# Designing a minibinder for a GyrI-like domain

How can a small protein cover a site that is both greasy and polar? Our target, a bacterial GyrI-like small molecule binding domain-containing protein, presents tyrosines and aliphatic side chains among lysines and acids. Covering hydrocarbon releases ordered water, but burying a polar group is costly unless it finds a new partner.

Target sequence: MQFKLDYKKEFKDLYLPKNEPMLVDVPEMNFIMVDGKGNPNDEGGEYQSAVEILYALSYAIKMSKKGSYNIEGYFEYVVPPLEGLWWVENDDMDFTKKNKFEWTSMIRQPEFVTKEVFEWACSEVLRKKPNIDVSKARLQSFKEGLCVQIMHIGSYDDEPKTVEKLDKYVEDNDLINAISTINEQGIIKRHHEIYLSDPRKTSLDKLKTVIRHPVKSS

Starting binder sequence: SSEDSDRFRRLFFMQLLRVLMSLFLDGMMDEDEFEDEIRDLFDNFGGDYDAVARLLRLFERYLRERR

This is the structural model for those sequences.
């Protein structure tokens, strides 16, 4: 069995925090990203399409090893977890206003995924699955920087309680919440989630989601 | 309700499963690789061994019926 890089096991500080707030310095990473709006729970909605695009592209790249396209620097890896950046049009993070959500859905990519590799993957997916609108995807580096994060265990309806713990940690440690601020790359930092459990196969009280908020020193 | 609030997680699980099935049916994966990807999927989503085992048994039945 060949070694496979599993990002969540190799970088536990990023993906497997404790169920208590912690600081993390998030390095620059490459992502395939799809932006959109609307309630993620809508059947046939924009979010469902975005996730399909992300997985189609991510697996086209991973499975390139089986075809004739050779990616320089390729190594075996586990496709990283799905992530999302979430906001509401007027910066009101009311999680009950799902029809007003704006979001970026994204999946981290290995460093060998260059612009050329990404463009090849888009062409490959379009050729094999023309109903998948890959034009909505981009390859984007993102340096999130200093953050606080926590493992949320439970339903998404319970996230406000977990966010209160993050907010208290920020206050107690003389930090400043940096949601809606722009980084050096011109990217606006947001409420960030990383998804680690399947609600159909796990009871709602055992769902795992990393909640991450950008911060800065006061 | 809580069930409705968490529906989107089910949807992206289903989208990933479709992609994996398509790759398997197109010959881009063998059965062992497909099983590994399914295990990786559940490991990314919380590592519920019983859920993984149930899904793998259902999908193995599906594969036998296609043979």
């Amino acid at each position: 069995m060949q070694f496979k890089l599993d990002y969540k096991k190799e970088f536990k500080d990023l993906y497997l925090p404790k169920n208590e707030p912690m600081l993390v310095d998030v390095p620059e990473m490459n992502f395939i990203m799809v932006d959109g709006k609307g309630n993620p729970n809508d059947e046939g909605g924009e979010y469902q399409s975005a996730v399909e695009i992300l997985y189609a592209l991510s697996y086209a790249i991973k499975m390139s090893k089986k075809g004739s396209y050779n990616i320089e620097g390729y190594f075996e890896y586990v496709v990283p977890p799905l992530e999302g950046l979430w906001w509401v049009e007027n910066d009101d993070m009311d999680f009950t206003k799902k029809n007003k959500f704006e979001w970026t859905s994204m999946i981290r990519q290995p460093e060998f995924v260059t612009k050329e590799v990404f463009e090849w993957a888009c062409s490959e997916v379009l050729r094999k699955k023309p109903n998948i609108d890959v034009s909505k995807a981009r390859l984007q580096s993102f340096k999130e920087g200093l953050c606080v994060q926590i493992m949320h265990i439970g339903s998404y309806d319970d996230e406000p309680k977990t966010v209160e713990k993050l907010d208290k940690y920020v206050e107690d440690n003389d930090l400043i919440n940096a949601i809606s601020t722009i980084n050096e790359q011109g990217i606006i930092k947001r409420h960030h989630e990383i998804y680690l459990s399947d609600p159909r196969k796990t009871s709602l009280d055992k769902l795992k989601t990393v909640i991450r908020h950008p911060v800065k020193s006061s | 309700s809580s069930e409705d609030s968490d529906r989107f997680r089910r949807l992206f699980f289903m989208q990933l499963l479709r992609v994996l099935m398509s790759l398997f049916l197109d010959g881009m994966m063998d059965e062992d690789e497909f099983e590994d990807e399914i295990r990786d999927l559940f490991d990314n989503f919380g590592g519920d061994y019983d859920a993984v085992a149930r899904l793998l048994r259902l999908f193995e039945r599906y594969l036998r019926e296609r043979r």

The 67-residue binder meets the site with its first helix, a loop and its second helix. Every swap changes the binder and is made on the running best, initially this starting design. All structures here are predictions, and effects on binding are computed from them rather than measured.

## 1. p.Arg9Tyr

With p.Arg9Tyr in helix 1, computed binding stays about level. Like arginine, tyrosine rests against the target's Tyr195 and hydrogen-bonds to Thr209. It adds contact with Tyr156, Leu207 and the Lys208 backbone, but the binder's Asp6 and Arg7 lose contacts, so gains and losses may cancel. Arg9 stays.

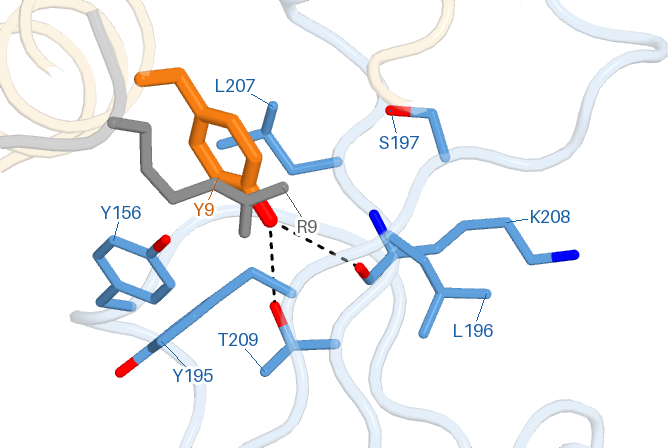
p.Arg9Tyr near Tyr156, Tyr195 and Thr209, with the old side chain gray, the new one orange and target residues blue. In every panel, a dashed line is a polar contact in that particular model; the text follows the consensus of the predictions, so the two can differ.

## 2. p.Glu33Pro

Computed binding goes down with p.Glu33Pro. This helix 2 glutamate forms a salt bridge with the target's Lys66, and the variant yields no reliable complex. Proline lacks both the charge and the backbone NH that a helix uses, and either could matter. Glu33 remains.

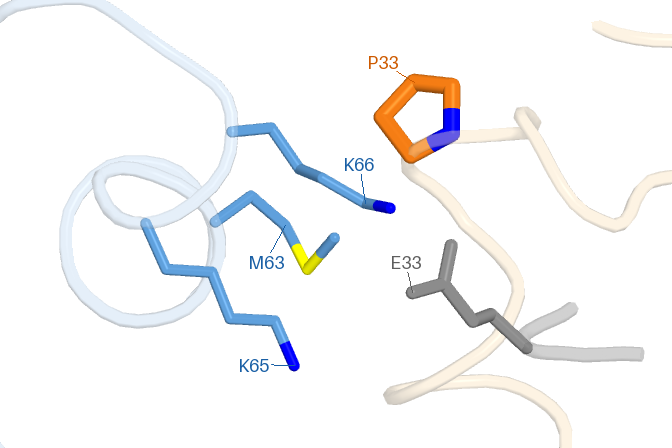
p.Glu33Pro, laid onto the earlier pose, near the target's Met63, Lys65 and Lys66.

## 3. p.Phe8Lys

The p.Phe8Lys design is expected to be a weaker binder. In helix 1, Phe8 nestles among the target's Pro40, Asn41, Tyr47, Tyr156 and Tyr195. The lysine variant cannot be placed with confidence, plausibly because a flexible, charged chain is a poor substitute for a ring here. We keep Phe8.

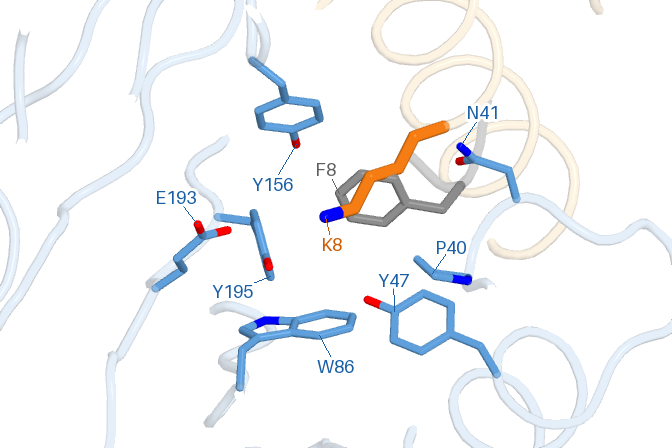
p.Phe8Lys among the target's Pro40, Asn41, Tyr47, Tyr156 and Tyr195.

## 4. p.Leu23Tyr

With p.Leu23Tyr, computed binding goes up sharply. Late in helix 1, leucine touches only the target's Tyr59. Tyrosine also reaches Ala56, Ala60 and Lys129, and hydrogen-bonds to the Ala56 backbone. The likely benefit is a broader ring that covers more surface while satisfying its hydroxyl. This becomes the running best.

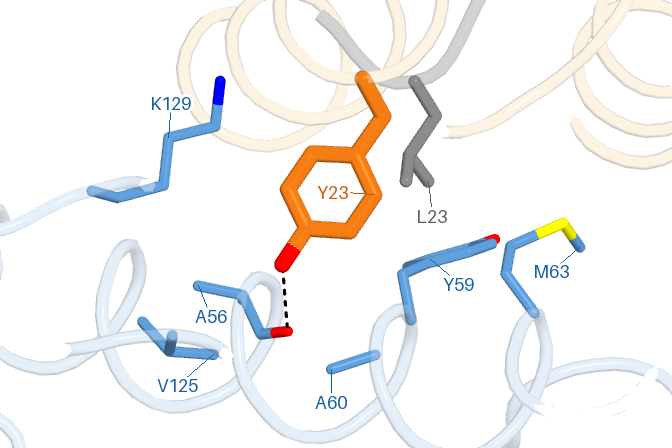
p.Leu23Tyr beside the target's Ala56, Tyr59, Ala60 and Lys129.

## 5. p.Arg7Leu, p.Leu16Arg and p.Glu37Asp

Together, p.Arg7Leu, p.Leu16Arg and p.Glu37Asp send computed binding far down. Beforehand, the binder's Arg7 hydrogen-bonds to the target's Asn41, Leu16 lies against Tyr55 and Tyr59, and Glu37 engages Tyr59 and Lys62. The variant has no trustworthy pose, and we cannot single out a cause. All three swaps are dropped.

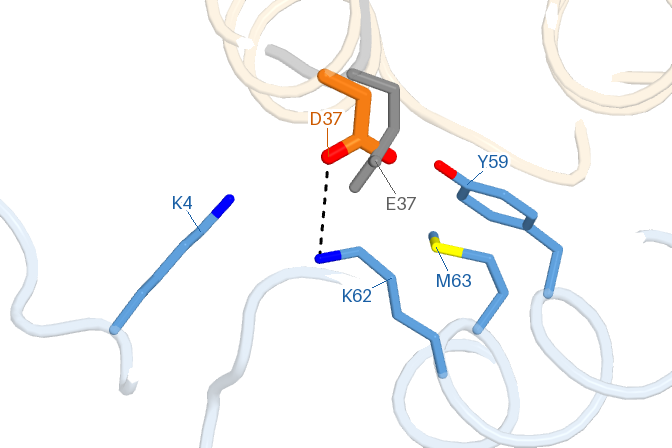
p.Glu37Asp near the target's Lys4, Tyr59 and Lys62.

## 6. p.Val19Ile

The p.Val19Ile design is expected to be a much weaker binder. Val19, in helix 1, sits against the target's Tyr55, and with isoleucine no convincing complex emerges. An extra carbon on a branched side chain may crowd this spot, though no new contacts confirm that. Val19 stays.

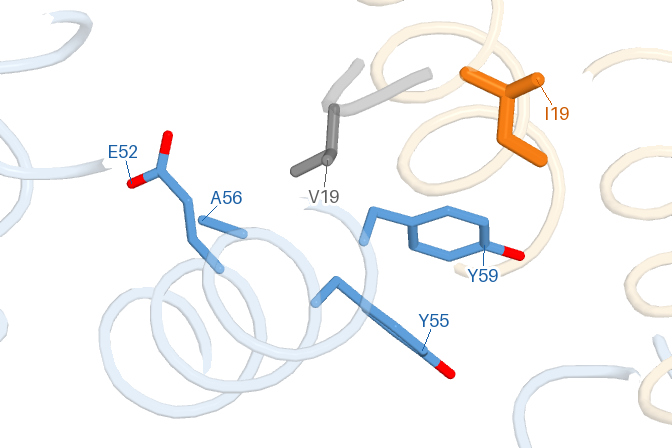
p.Val19Ile, laid onto the earlier pose, near the target's Tyr55, Ala56 and Tyr59.

## 7. p.Arg9Leu

Computed binding goes down steeply with p.Arg9Leu. In the running best, Arg9 lies against the target's Tyr195 and Pro199 and hydrogen-bonds to Ser197, Thr209 and the Lys208 backbone. Leucine's side chain cannot make such bonds, which may explain why the variant's placement is uncertain. Arginine is retained.

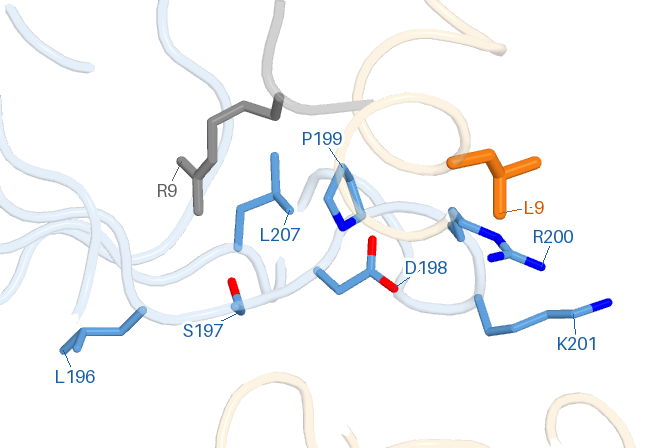
p.Arg9Leu, laid onto the earlier pose, near the target's Ser197, Pro199 and Leu207.

## 8. p.Phe12Gln

For p.Phe12Gln, computed binding goes up. Midway along helix 1, phenylalanine contacts the target's Val51, Leu82 and Tyr195. Glutamine gives up Val51, keeps the others and hydrogen-bonds to Tyr47, while the binder's Leu11 loses contact with Gln48. This apparently greasy spot seems to suit a slimmer chain with a polar tip. Gln12 joins Tyr23 in the running best.

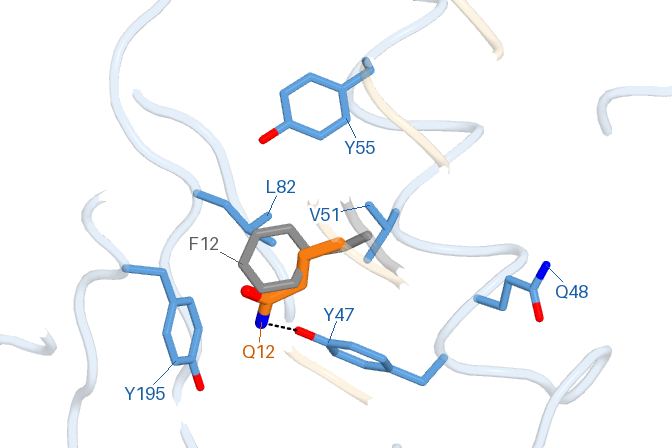
p.Phe12Gln among the target's Tyr47, Val51, Leu82 and Tyr195.

## 9. p.Gly46Glu

The swap p.Gly46Glu leaves computed binding essentially unchanged. This loop glycine has no consistent target contact, and glutamate only grazes the target's Arg200 and Lys201. Opposite charges probably gain little when they meet so loosely in water. Gly46 stays.

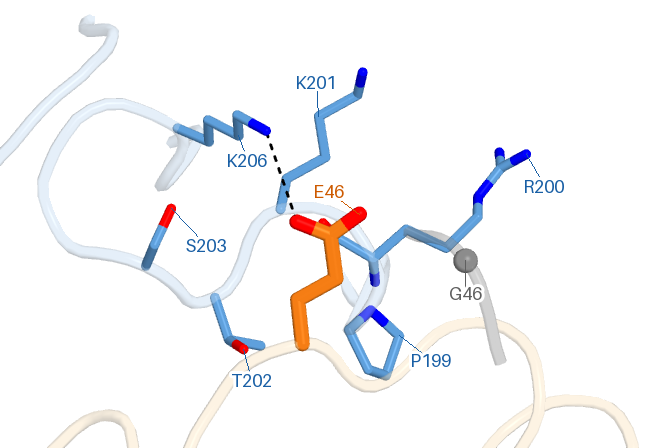
p.Gly46Glu near the target's Arg200 and Lys201, with the old binder laid onto the new pose.

## 10. p.Arg9Tyr

Made on a binder that now carries Tyr23 and Gln12, p.Arg9Tyr drives computed binding far down. Tyrosine keeps the target's Tyr195, Leu207 and Thr209 and adds Tyr156, but loses arginine's hydrogen bonds to the Leu196 and Lys208 backbones. The binder's Ser5 and Asp6 also lose hydrogen bonds, although its first residues gain polar contacts.

Since this swap is neutral in design 1, its cost seems to depend on the surrounding sequence. We keep Arg9.

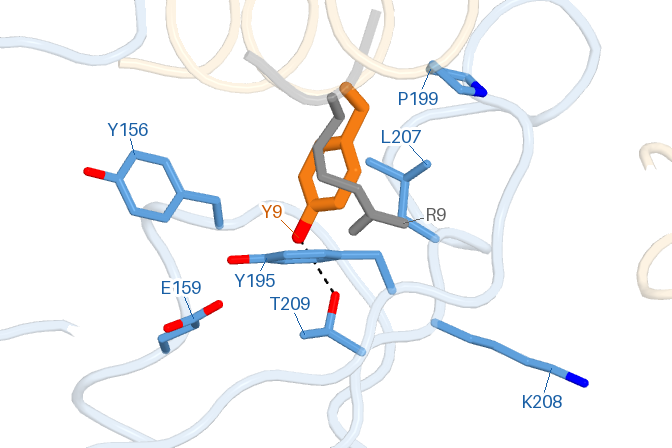
p.Arg9Tyr near the target's Tyr156, Tyr195, Leu207, Lys208 and Thr209.

## 11. p.Phe8Asp, p.Glu33Asp and p.Asn44Phe

Combining p.Phe8Asp, p.Glu33Asp and p.Asn44Phe gives what is expected to be a weaker binder. Asp8 still touches the target's Pro40 but loses Tyr47 and Tyr195. In helix 2, Asp33 keeps the salt bridge to Lys66 and adds Lys65, while Phe44 trades a hydrogen bond to the target's Lys8 for contact with Pro81 and Leu196. Losing the ring at position 8 is a plausible cause, but it is not isolated. None is carried forward.

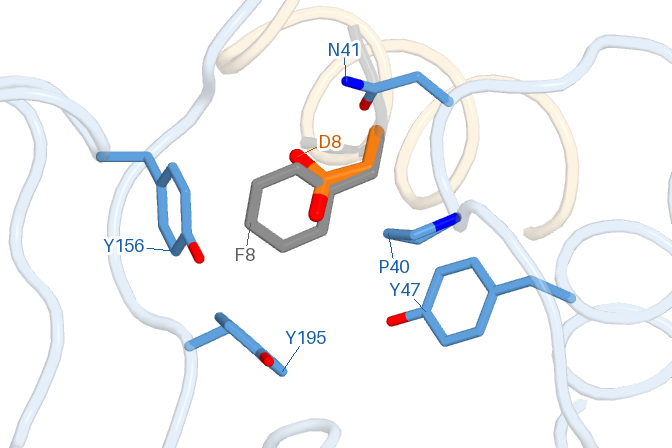
p.Phe8Asp near the target's Pro40, Asn41, Tyr47 and Tyr195.

## 12. p.Phe8Ile

With p.Phe8Ile, computed binding goes down a long way. Isoleucine touches only the target's Asn41, losing Pro40, Tyr47 and Tyr195, and the binder's Ser5 no longer bonds to Lys98 or Asp157. Hydrophobicity alone appears insufficient, and the ring's reach and flat shape probably matter. Phe8 stays.

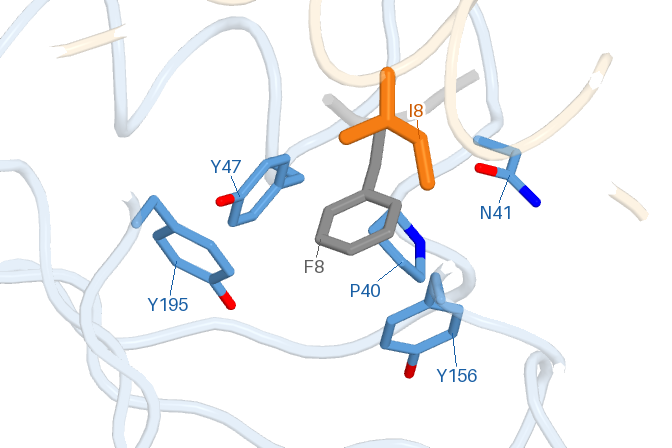
p.Phe8Ile near the target's Pro40, Asn41, Tyr47 and Tyr195.

## 13. p.Leu11Ile, p.Gln12Leu and p.Gln15Asp

A much weaker binder is expected from p.Leu11Ile, p.Gln12Leu and p.Gln15Asp. In the running best, Leu11 meets the target's Glu43, Gln12 bonds to Tyr47, and Gln15 lies across Gln48, Val51 and Glu52. The variant finds no dependable placement. Removing the amide at 12 or putting an acid near Glu52 could each hurt, but the effects cannot be separated. The set is discarded.

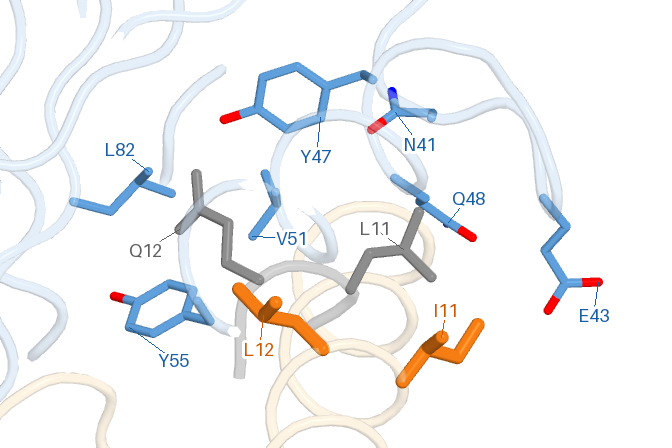
p.Gln12Leu and p.Leu11Ile near the target's Glu43, Tyr47, Val51 and Leu82.

## 14. p.Gln12Trp

Computed binding goes down for p.Gln12Trp. Tryptophan keeps the target's Leu82 and Tyr195 but exchanges contact and hydrogen bonding with Tyr47 for the same with Tyr55. Since phenylalanine also trails glutamine, a bulky ring may fit less comfortably here, even one that can donate a hydrogen bond. Gln12 remains.

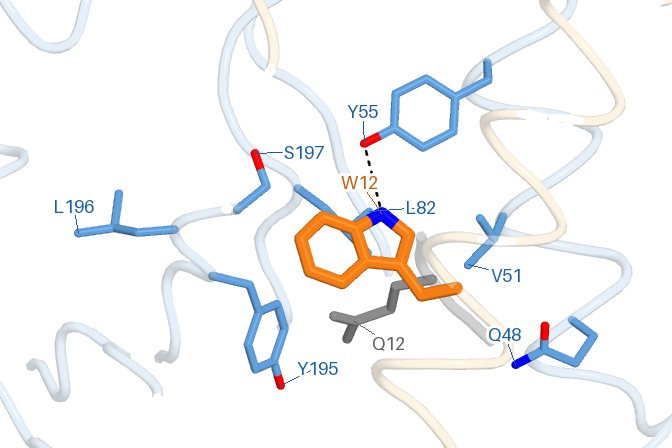
p.Gln12Trp near the target's Tyr55, Leu82 and Tyr195.

## 15. p.Glu37Asp

On its own, p.Glu37Asp makes little difference to computed binding. The shorter acid in helix 2 keeps the salt bridge to the target's Lys62 and still touches Tyr59, though the hydrogen bond to Tyr59 and the binder's Glu33 bridge to Lys66 disappear. This points toward the other swaps in design 5, although the background differs. Glu37 stays.

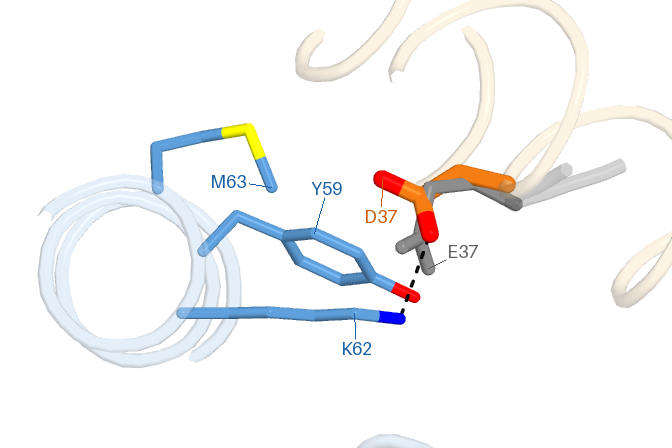
p.Glu37Asp beside the target's Tyr59, Lys62 and Met63.

## 16. p.Leu16Gln, p.Val19Asn and p.Met29Ile

The design with p.Leu16Gln, p.Val19Asn and p.Met29Ile is expected to be a stronger binder. Gln16 preserves leucine's contacts with the target's Tyr55 and Tyr59 and adds a hydrogen bond to Tyr59. Asn19 leaves Tyr55 and Ala56 to touch Tyr59 and bond to Lys129. In the loop, Ile29 keeps Met63 and adds Lys66.

The binder also shifts, and its Gln12 loses the bond to the target's Tyr47. Amides that both pack and hydrogen-bond may suit this surface, but the credit belongs to the set. All three enter the running best.

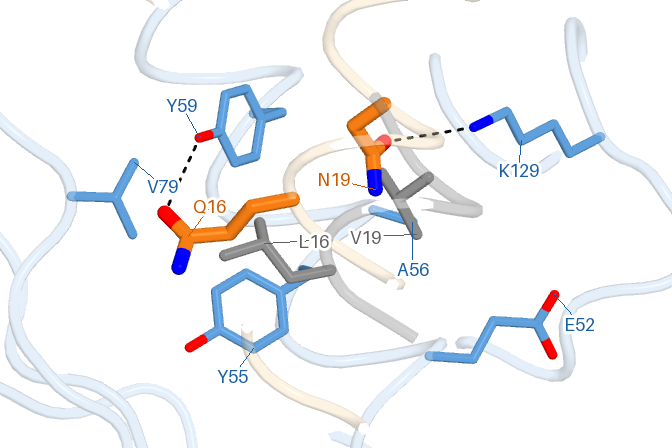
p.Val19Asn and p.Leu16Gln near the target's Tyr55, Tyr59 and Lys129.

## 17. p.Arg10Ser, p.Asn44Gly and p.Phe45Leu

Computed binding holds roughly steady with p.Arg10Ser, p.Asn44Gly and p.Phe45Leu. Ser10 touches the target's Arg200, where arginine has no stable contact. In helix 2, Gly44 loses the hydrogen bond to the target's Lys8, and Leu45 loses Ser197. New contacts from the binder's Arg7 and Phe13 may compensate. The running best is unchanged.

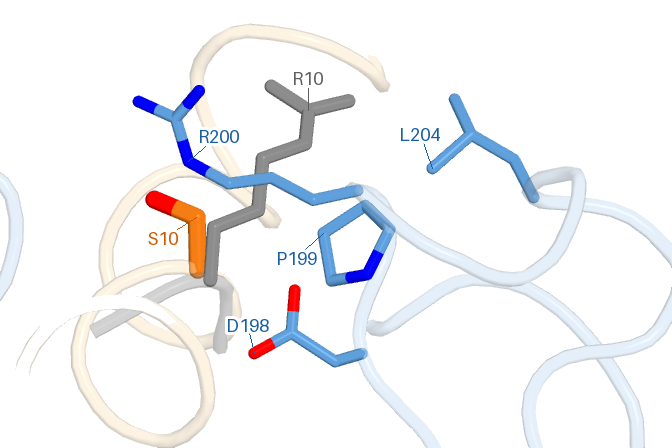
p.Arg10Ser near the target's Asp198, Pro199 and Arg200.

## What this target wants

The overall best is design 16, carrying p.Phe12Gln, p.Leu16Gln, p.Val19Asn, p.Leu23Tyr and p.Met29Ile. Its interface is confidently modelled, and it is expected to be a far stronger binder than the start.

Final sequence: SSEDSDRFRRLQFMQQLRNLMSYFLDGMIDEDEFEDEIRDLFDNFGGDYDAVARLLRLFERYLRERR

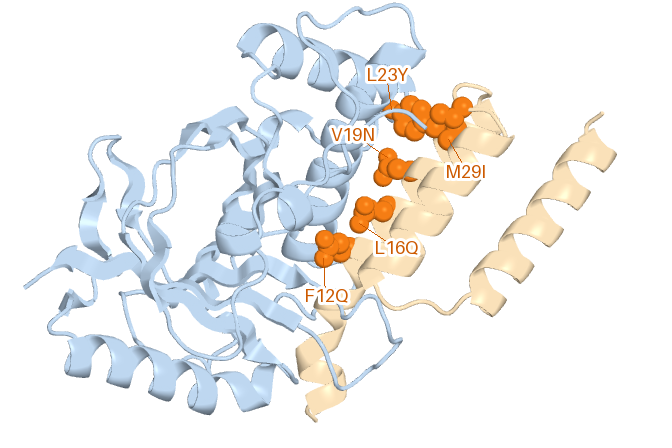
The final complex, with the target pale blue, the binder pale orange and side chains that differ from the start as orange spheres.

The predictions favor an interface carried by helix 1. They favor the binder's Phe8 against the target's Pro40, Tyr47 and Tyr195, and the long, hydrogen-bonding Arg9 reaching Thr209 and, in the final pose, Glu159. Position 12 does best with a slim amide, which now bonds to the target's Tyr55 and the Leu82 and Tyr195 backbones. Position 23 benefits from tyrosine, which ends up against the target's Tyr59 and Met63.

Amides at 16 and 19 and isoleucine at 29 are favored as a group. In helix 2, the binder's acids at 33, 37 and 40 pair with target lysines, and either acid serves at 37.

The predictions argue against replacing the ring at 8, and against leucine or tyrosine at 9, bulky rings at 12, isoleucine at 19 and proline at 33. Overall, they favor side chains that cover the target's tyrosines while giving their own polar groups a partner.